# A nanobody against a STAS domain-containing protein, mutation by mutation

The starting design is a nanobody (VHH) set against a largely helical face of a STAS domain-containing protein from Alkalimarinus.

Target sequence: MLQFSKSDINNTPEATALAADVTVQNADTLLLTGDVTAQNVVALRAKGEAMIQSLHSKSVINLSGLCSANTITLSLLLSWLRFAKRSNVSLTISQPPNTLFDMARVSGLELVLPFESVGR

Starting design: QVQLQESGGGSVQAGGSLTLSCAASGYTDGDSFIGWFRQAPGKENEGVAAIWSDDGETTYADSVKGRFTISRDNAKDTVYLRMNSLKPEDTAIYYCASIVLPNEVVQLNFYWGQGTQVTVSS

Predicted structure:
């Protein structure tokens, strides 16, 4: 059963769909979940950057819980990859939603977004 | 406002070499990369090689690794694609593109050139 706080935004159930987050697993994985939007992307970027500084030198962004497929999400991923490079952390991307992967490909970003080669 | 102009395309025999140039003007602030893309008849657009403007890091498609080299001159006005050991499957229109990520806004701006034809005869 989903639990909503009294501060649920404007009495709408959208809070669960907008609850994007980034977390660290085993010091080698950034797990990005939920729906990345213009309203949350700046906070997500900052949170992920702080985590990247403590990751293993070879780490992964796991997208298995990601719900969004938009250019803001692609921009977030690129921003983290460039920050990681400056922090001497090599990131790859695992389990992208098919729609996000297809968007990256047609936008020409497949070349610079290091998706893992395992099937989908 | 970014303008890109490709040059250096042409016809060569298999095993030959060509160097493409991409002249860029009107560039602004922010992180960016310049890349080469190609489209063969009846096929989807494919990224070939890219170079980041901040640190010069390069990336290549698996199909061209070891054969193609992307580089940038000291002034950062021109990006080159040196193509060696060309194969018939490299035949395509080659496009230069610039992708810009502005510092203050997390959005992408895409700029494309008009393309230059490369034809490799077997």
């Amino acid at each position: 059963m989903l639990q909503f706080s009294k501060s649920d935004i404007n009495n709408t159930p959208e809070a669960t769909a907008l609850a994007a987050d980034v977390t660290v697993q085993n010091a080698d994985t950034l797990l990005l979940t939920g729906d990345v939007t213009a309203q949350n992307v700046v906070a997500l970027r900052a949170k992920g950057e702080a985590m990247i500084q403590s990751l293993h030198s070879k780490s992964v962004i796991n997208l298995s819980g990601l719900c969004s497929a938009n250019t803001i999400t692609l921009s977030l991923l690129l921003s983290w990859l460039r920050f990681a490079k400056r922090s001497n952390v090599s990131l790859t991307i695992s389990q992208p939603p098919n729609t996000l992967f297809d968007m990256a490909r047609v936008s020409g970003l497949e070349l610079v977004l290091p998706f893992e080669s395992v099937g989908r | 406002q970014v303008q890109l102009q490709e040059s250096g395309g042409g016809s060569v025999q298999a095993g030959g070499s060509l160097t493409l140039s991409c002249a860029a003007s009107g560039y602004t602030d922010g992180d960016s990369f310049i890349g080469w893309f190609r489209q063969a008849p009846g096929k989807e657009n494919e990224g070939v090689a890219a170079i980041w403007s901040d640190d010069g890091e390069t990336t290549y498609a698996d199909s061209v690794k070891g054969r193609f080299t992307i580089s940038r001159d000291n002034a950062k006005d021109t990006v080159y694609l040196r193509m060696n050991s060309l194969k018939p499957e490299d035949t395509a229109i080659y496009y230069c593109a610039s992708i810009v990520l502005p510092n203050e806004v997390v959005q992408l701006n895409f700029y494309w050139g008009q393309g230059t034809q490369v034809t490799v005869s077997s």

All structures and binding outcomes here are computed predictions, with no laboratory measurement behind them. Numbering runs sequentially along each chain and follows no antibody scheme.

In the binder's CDR2 loop, D54 forms a salt bridge with target R82, while D55 and E57 each pair with target R82 and K85. Binder W52 lies against target L78, R82 and V112. Binder F33, A50, T59 and I99 cover a hydrophobic patch formed by target L109, L111 and V112. From CDR3, L101 meets target S79, L108 meets target S75 and L78, and F110 meets target S107 and L109. The framework adds F37 against target G108 and E44 paired with target R105.

## Step 1: F33Q, A50L and I99M

All three mutations replace residues on the target's hydrophobic patch: F33 touches its L109 and V112, A50 its L111, and I99 its L109. The calculation strongly disfavors the combination, so the starting design remains the running best.

Q33 only grazes its partners, L50 adds target V112, and M99 keeps target L109. Binder L101 loses target S79. Replacing an aromatic ring with a polar amide probably leaves the patch poorly covered, though the mutations are not separated here.

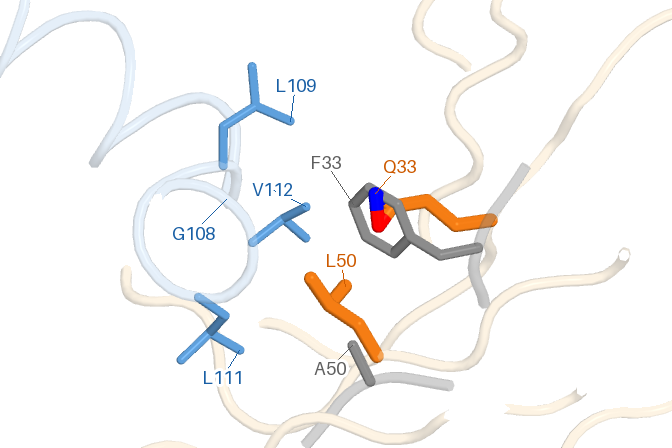
A50L and F33Q beside target G108, L109, L111 and V112, with old side chains gray, new ones orange and target residues blue. Here and below, any dashes link polar atoms that lie close in one sampled model; the discussion ignores those that don't recur across predictions.

## Step 2: D55Y, E57W and V106D

Aromatic rings replace D55 and E57, the partners of target R82 and K85. An acid replaces V106, which skims target V41, I72 and S75. Together they are predicted to be very harmful and are dropped.

Y55 rests on target R86, W57 on target K85 and R86, and D106 on target A38. Binder D31 picks up a salt bridge to target R82, while W52 loses target V112. The rings probably cannot replace the lost attraction between opposite charges.

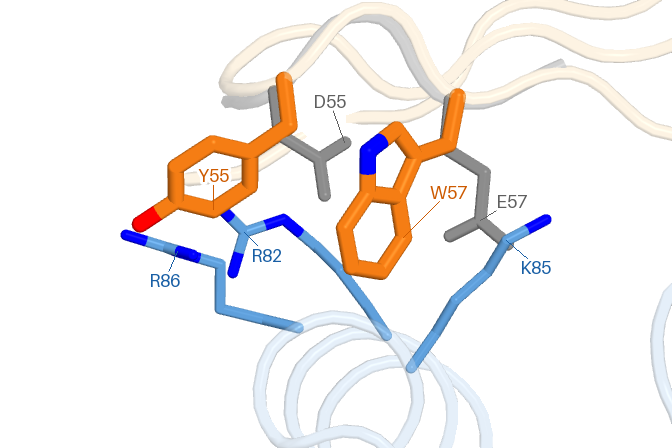
E57W and D55Y near target R82, K85 and R86, with the old binder laid onto the new pose.

## Step 3: V106L

V106, only just within reach of target V41, I72 and S75, grows by one carbon. The calculation favors this mutation, and it becomes part of the running best.

L106 settles against target V41 and R45, with a backbone hydrogen bond to target S75. Leucine's extra reach likely fills space that valine leaves open. Arginine can be a partner in such packing because its charged tip sits on a hydrocarbon stem.

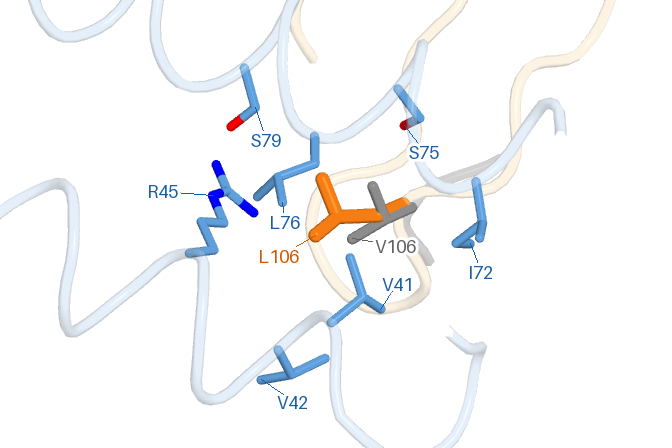
V106L among target V41, V42, R45, I72, S75, L76 and S79.

## Step 4: D31E

In the running best, D31 of CDR1 forms a salt bridge with target R86. Lengthening it to glutamate is predicted to be harmless but no real help, so D31 stays.

E31 keeps that bridge and also lies against target R82 and pairs with it. That arginine already has acidic partners, which may be why another adds little.

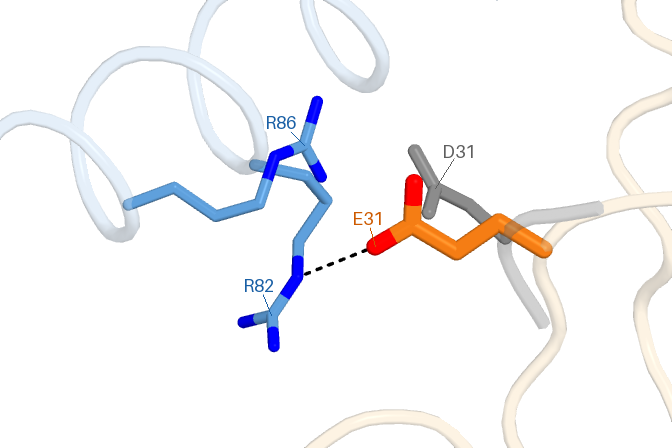
D31E beside target R82 and R86.

## Step 5: A50L, D54G and F110L

Before this step, A50 sits by target L111, D54 pairs with target R82, and F110 leans on target S107 and L109. The new design is strongly disfavored and is set aside.

L50 contacts target L111 and V112, G54 has no lasting contact, and L110 hardly reaches the ring's former partners. Binder W52 loses target L78, while L106 gains target V42. The missing charge, the missing ring or crowding at position 50 could each contribute.

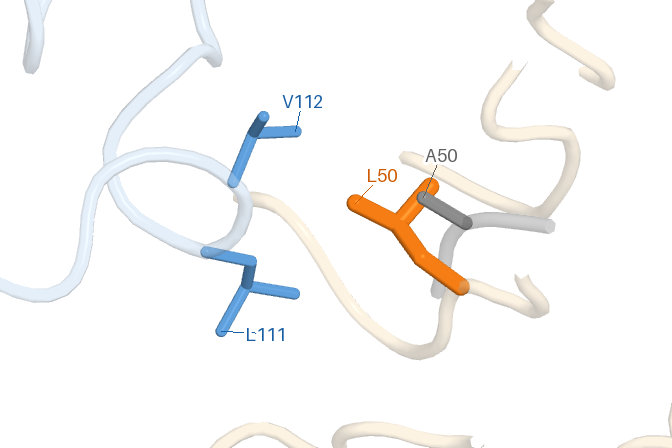
A50L beside target L111 and V112.

## Step 6: D31Q, A50I and D55A

This step neutralizes D31, the partner of target R86, and D55, the partner of target R82 and K85. It also enlarges A50 beside target L111. The predicted harm is large, and the running best stands.

Q31 has a backbone hydrogen bond to target R82, I50 meets target V112, and A55 falls out of steady contact. Binder E57 loses its bridge to target R82, although D54 gains one to target R86. Weaker charge pairing is a likely cause, but bulk at position 50 is again a suspect.

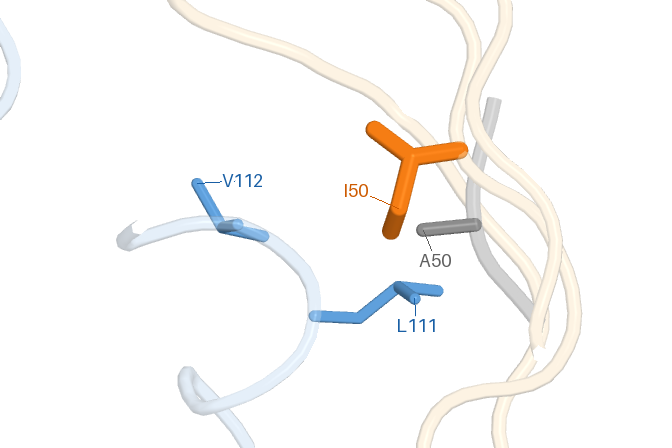
A50I beside target L111 and V112.

## Step 7: D55N

D55, paired with target R82 and K85, becomes an amide of nearly the same shape. This mutation alone is strongly disfavored by the calculation and is not kept.

N55 merely brushes target R82, and its salt bridges are gone. Because size hardly changes, the comparison points to negative charge as what matters at this position.

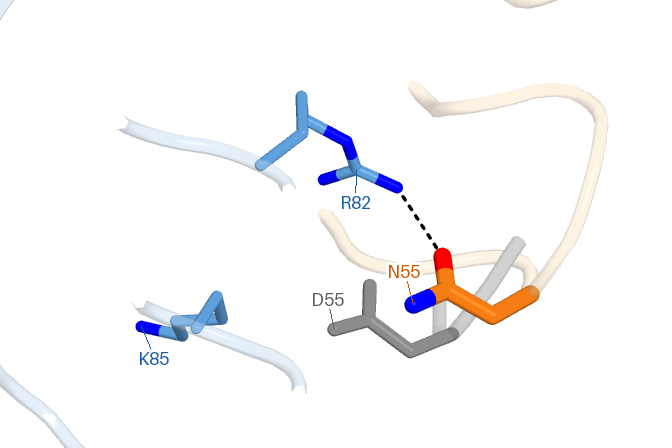
D55N beside target R82 and K85.

## Step 8: L108Y

Tyrosine replaces L108, which in the running best lies on target L74, S75 and L78. The change is predicted to be harmful, so leucine remains.

Y108 keeps target S75 but otherwise shifts to target T71 and L109, and binder F110 loses its own contact with L109. The larger ring may disturb its neighbors, a cost that a new bridge from binder D54 to target R86 apparently does not repay.

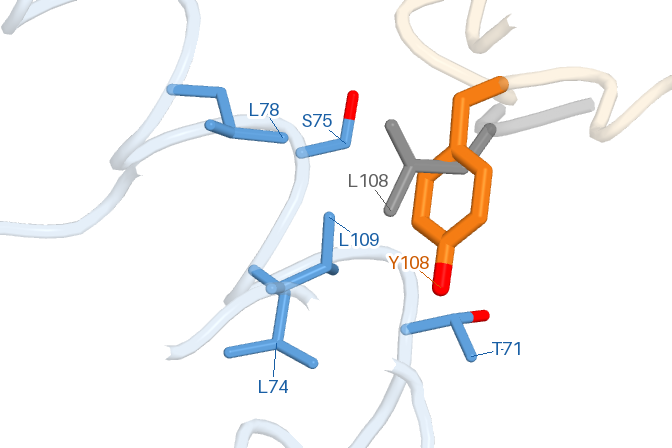
L108Y among target T71, L74, S75, L78 and L109.

## Step 9: F110Y

F110, resting on target S107 and L109, gains a hydroxyl group. This is predicted to be helpful, and F110Y joins V106L in the running best.

Y110 still lies against target S107 and now hydrogen-bonds to its backbone. Binder D54 gains a bridge to target R86, and L108 trades target S75 for L109. The hydroxyl probably helps by anchoring a ring that already sits beside a polar backbone group.

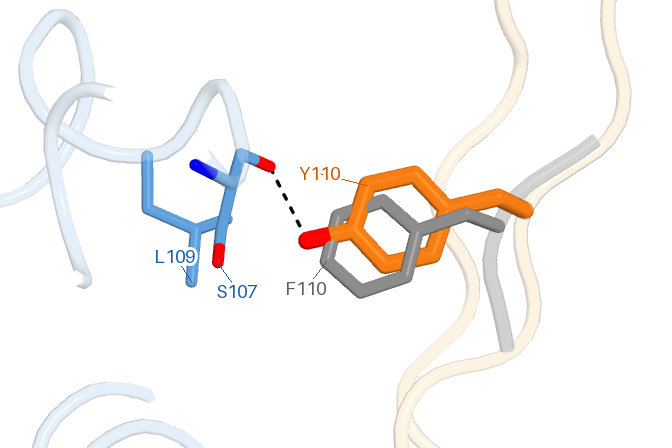
F110Y beside target S107 and L109.

## Step 10: I99A

I99, by now in only light contact with target L109, is trimmed to alanine. The calculation disfavors the result, and isoleucine is retained.

A99 makes no steady contact, while binder Y110 gains target L109. The contacts explain little here, though isoleucine may support the shape of CDR3.

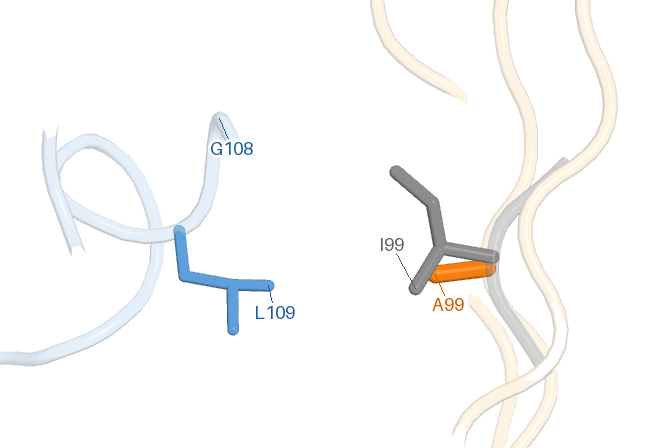
I99A near target G108 and L109.

## Step 11: N103K, V105N and Q107I

In CDR3, N103 has a backbone hydrogen bond to target R45, V105 lies on target R45, S75 and S79, and Q107 grazes target S75. Changing all three is favored by the calculation, and the set enters the running best.

K103 keeps the backbone bond. N105 only skims target V41, V42 and I72, and I107 skims target I72. Meanwhile binder L106 gains target S79, and L108 returns from target L109 to S75. The benefit may come from the loop settling differently, and no single mutation can take the credit.

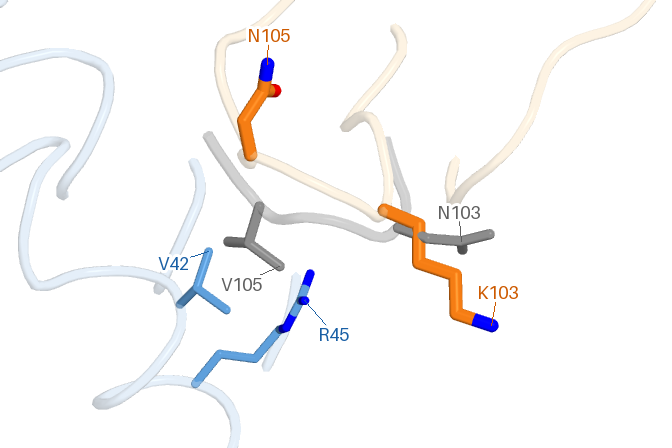
V105N and N103K near target V42 and R45, with the old binder laid onto the new pose.

## Step 12: D54P, D55F and E57F

Nonpolar residues replace D54, now paired with target R82 and R86, and D55 and E57, both paired with target R82 and K85. The calculation weighs heavily against this design, leaving the running best unchanged.

P54 has no stable partner, F55 lies on target R86, and F57 on target K85. Binder D31 pairs with target R82, and F33 and L108 gain target L78, while L106 loses target S79. As in step 2, packing seems a poor substitute for salt bridges, and proline may also strain the loop.

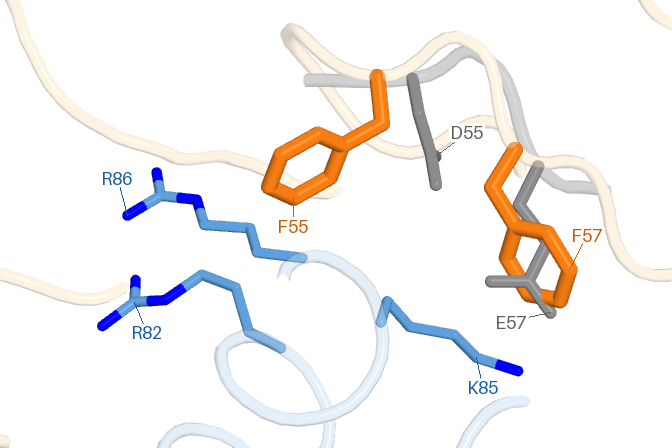
D55F and E57F beside target R82, K85 and R86.

## Step 13: L106Y, I107G and Y110K

L106 fits against target V41, R45, L76 and S79, I107 brushes target I72, and Y110 bonds to the backbone of target S107. Their joint replacement is predicted to be very harmful and is discarded.

Y106 contacts target V41, V42 and R45, hydrogen-bonding to the arginine, but leaves target L76 and S79. G107 gains a backbone bond to target S75, K110 loses the bond to target S107, and binder L101 loses target S79. The lost anchor and a more flexible loop plausibly outweigh the new bonds.

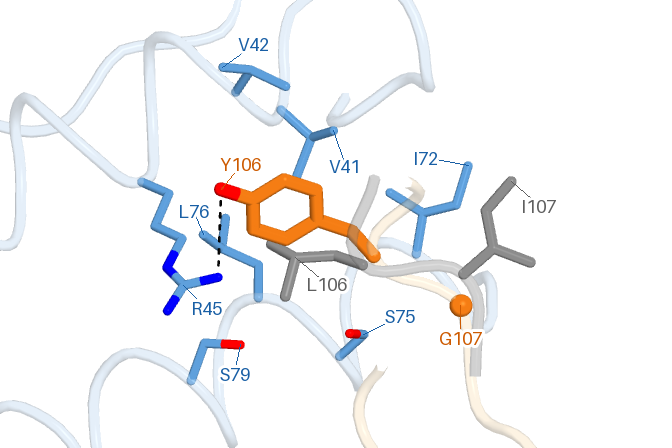
L106Y and I107G among target V41, V42, R45, I72, S75, L76 and S79.

## Step 14: L101F

Phenylalanine replaces L101, which touches target S75, L78 and S79. The calculation is essentially indifferent, and the running best keeps leucine.

F101 covers target L78, S79 and R82, while other binder residues both gain and lose contacts. These exchanges appear to cancel, suggesting room for either hydrophobic side chain.

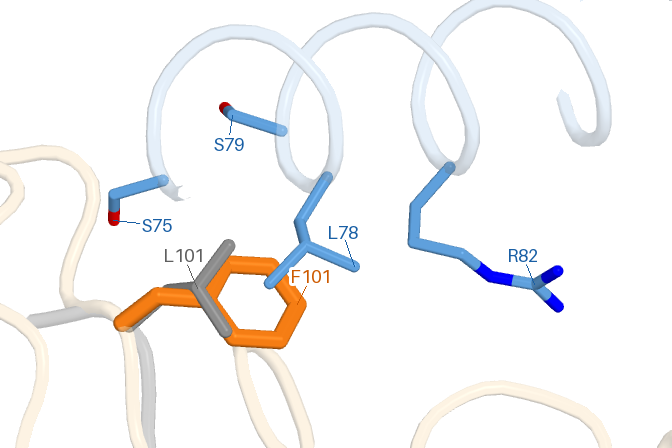
L101F beside target S75, L78, S79 and R82.

## Step 15: E104R

This mutation reverses the charge of E104, which has only glancing contact with target V42. It is predicted to be harmless, with no clear gain, and is not carried forward.

R104 is just as peripheral. Unlike position 55, this site makes no salt bridge to the target, which probably explains its tolerance.

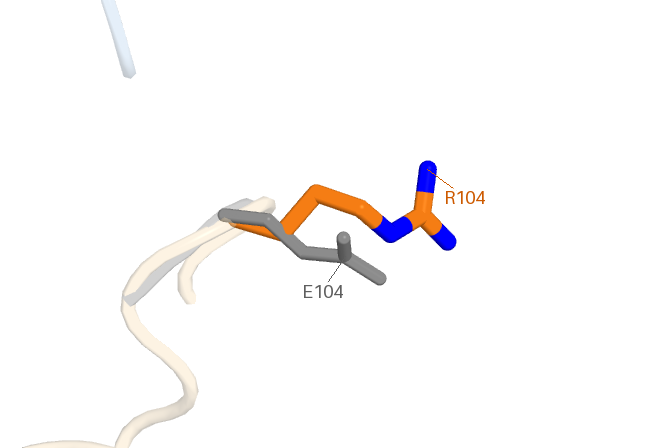
E104R, with no target residue close enough to be drawn.

## Step 16: L106P, L108M and Y110H

Here L106 starts against target V41, R45, L76 and S79, L108 against target S75, and Y110 bonded to target S107. The trio is strongly disfavored, and the running best holds.

P106 keeps the backbone bond to target S75 but packs only against V41. M108 spreads over target T71, S75 and L109, and H110 preserves the bond to target S107. Binder E44 loses target R105, and L101 loses target S79. Reduced packing at position 106 and a shifted fit may be responsible, and keeping the hydrogen bond at position 110 is not enough to offset the harm.

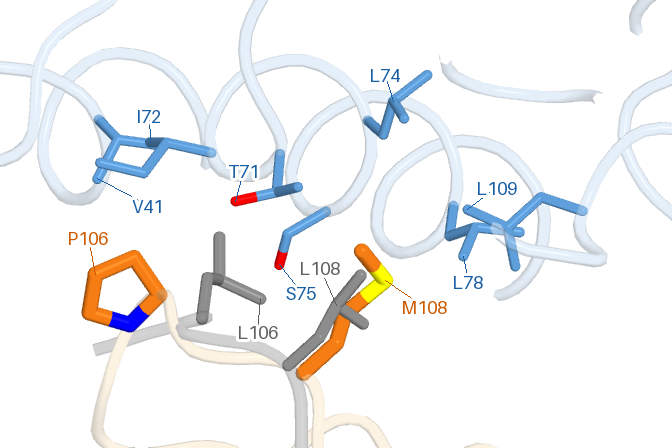
L106P and L108M among target V41, T71, I72, L74, S75, L78 and L109.

## The final design

The overall best carries N103K, V105N, V106L, Q107I and F110Y, and the calculation strongly favors it over the start.

Final design: QVQLQESGGGSVQAGGSLTLSCAASGYTDGDSFIGWFRQAPGKENEGVAAIWSDDGETTYADSVKGRFTISRDNAKDTVYLRMNSLKPEDTAIYYCASIVLPKENLILNYYWGQGTQVTVSS

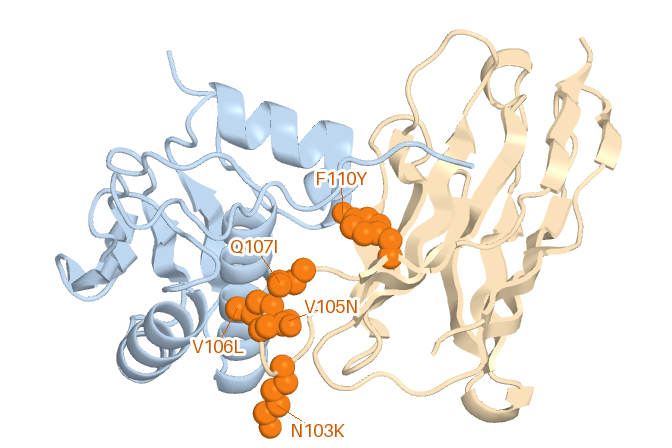
The whole final complex, with the target pale blue, the binder pale orange and side chains that differ from the start as orange spheres.

## What this target wants from a binder

The predictions favor acids at binder positions 31, 54, 55 and 57, facing target R82, K85 and R86. The evidence is cleanest for D55, where even asparagine is very harmful.

Along the target's helices, they favor leucine at binder position 106, leucine over tyrosine at 108 and isoleucine over alanine at 99, and they accept leucine or phenylalanine at 101. At 110 they prefer tyrosine, which bonds to the backbone of target S107. Binder K103, N105 and I107 are favored as a set, and position 104 tolerates either charge. Binder F33, F37, E44, W52 and T59 also carry the modelled interface, though none is tested alone.

The predictions argue against neutralizing the CDR2 acids or exchanging them for rings. They also suggest caution with a polar residue at 33, bulk at 50, and aspartate, tyrosine or proline at 106, although these appear only alongside other mutations.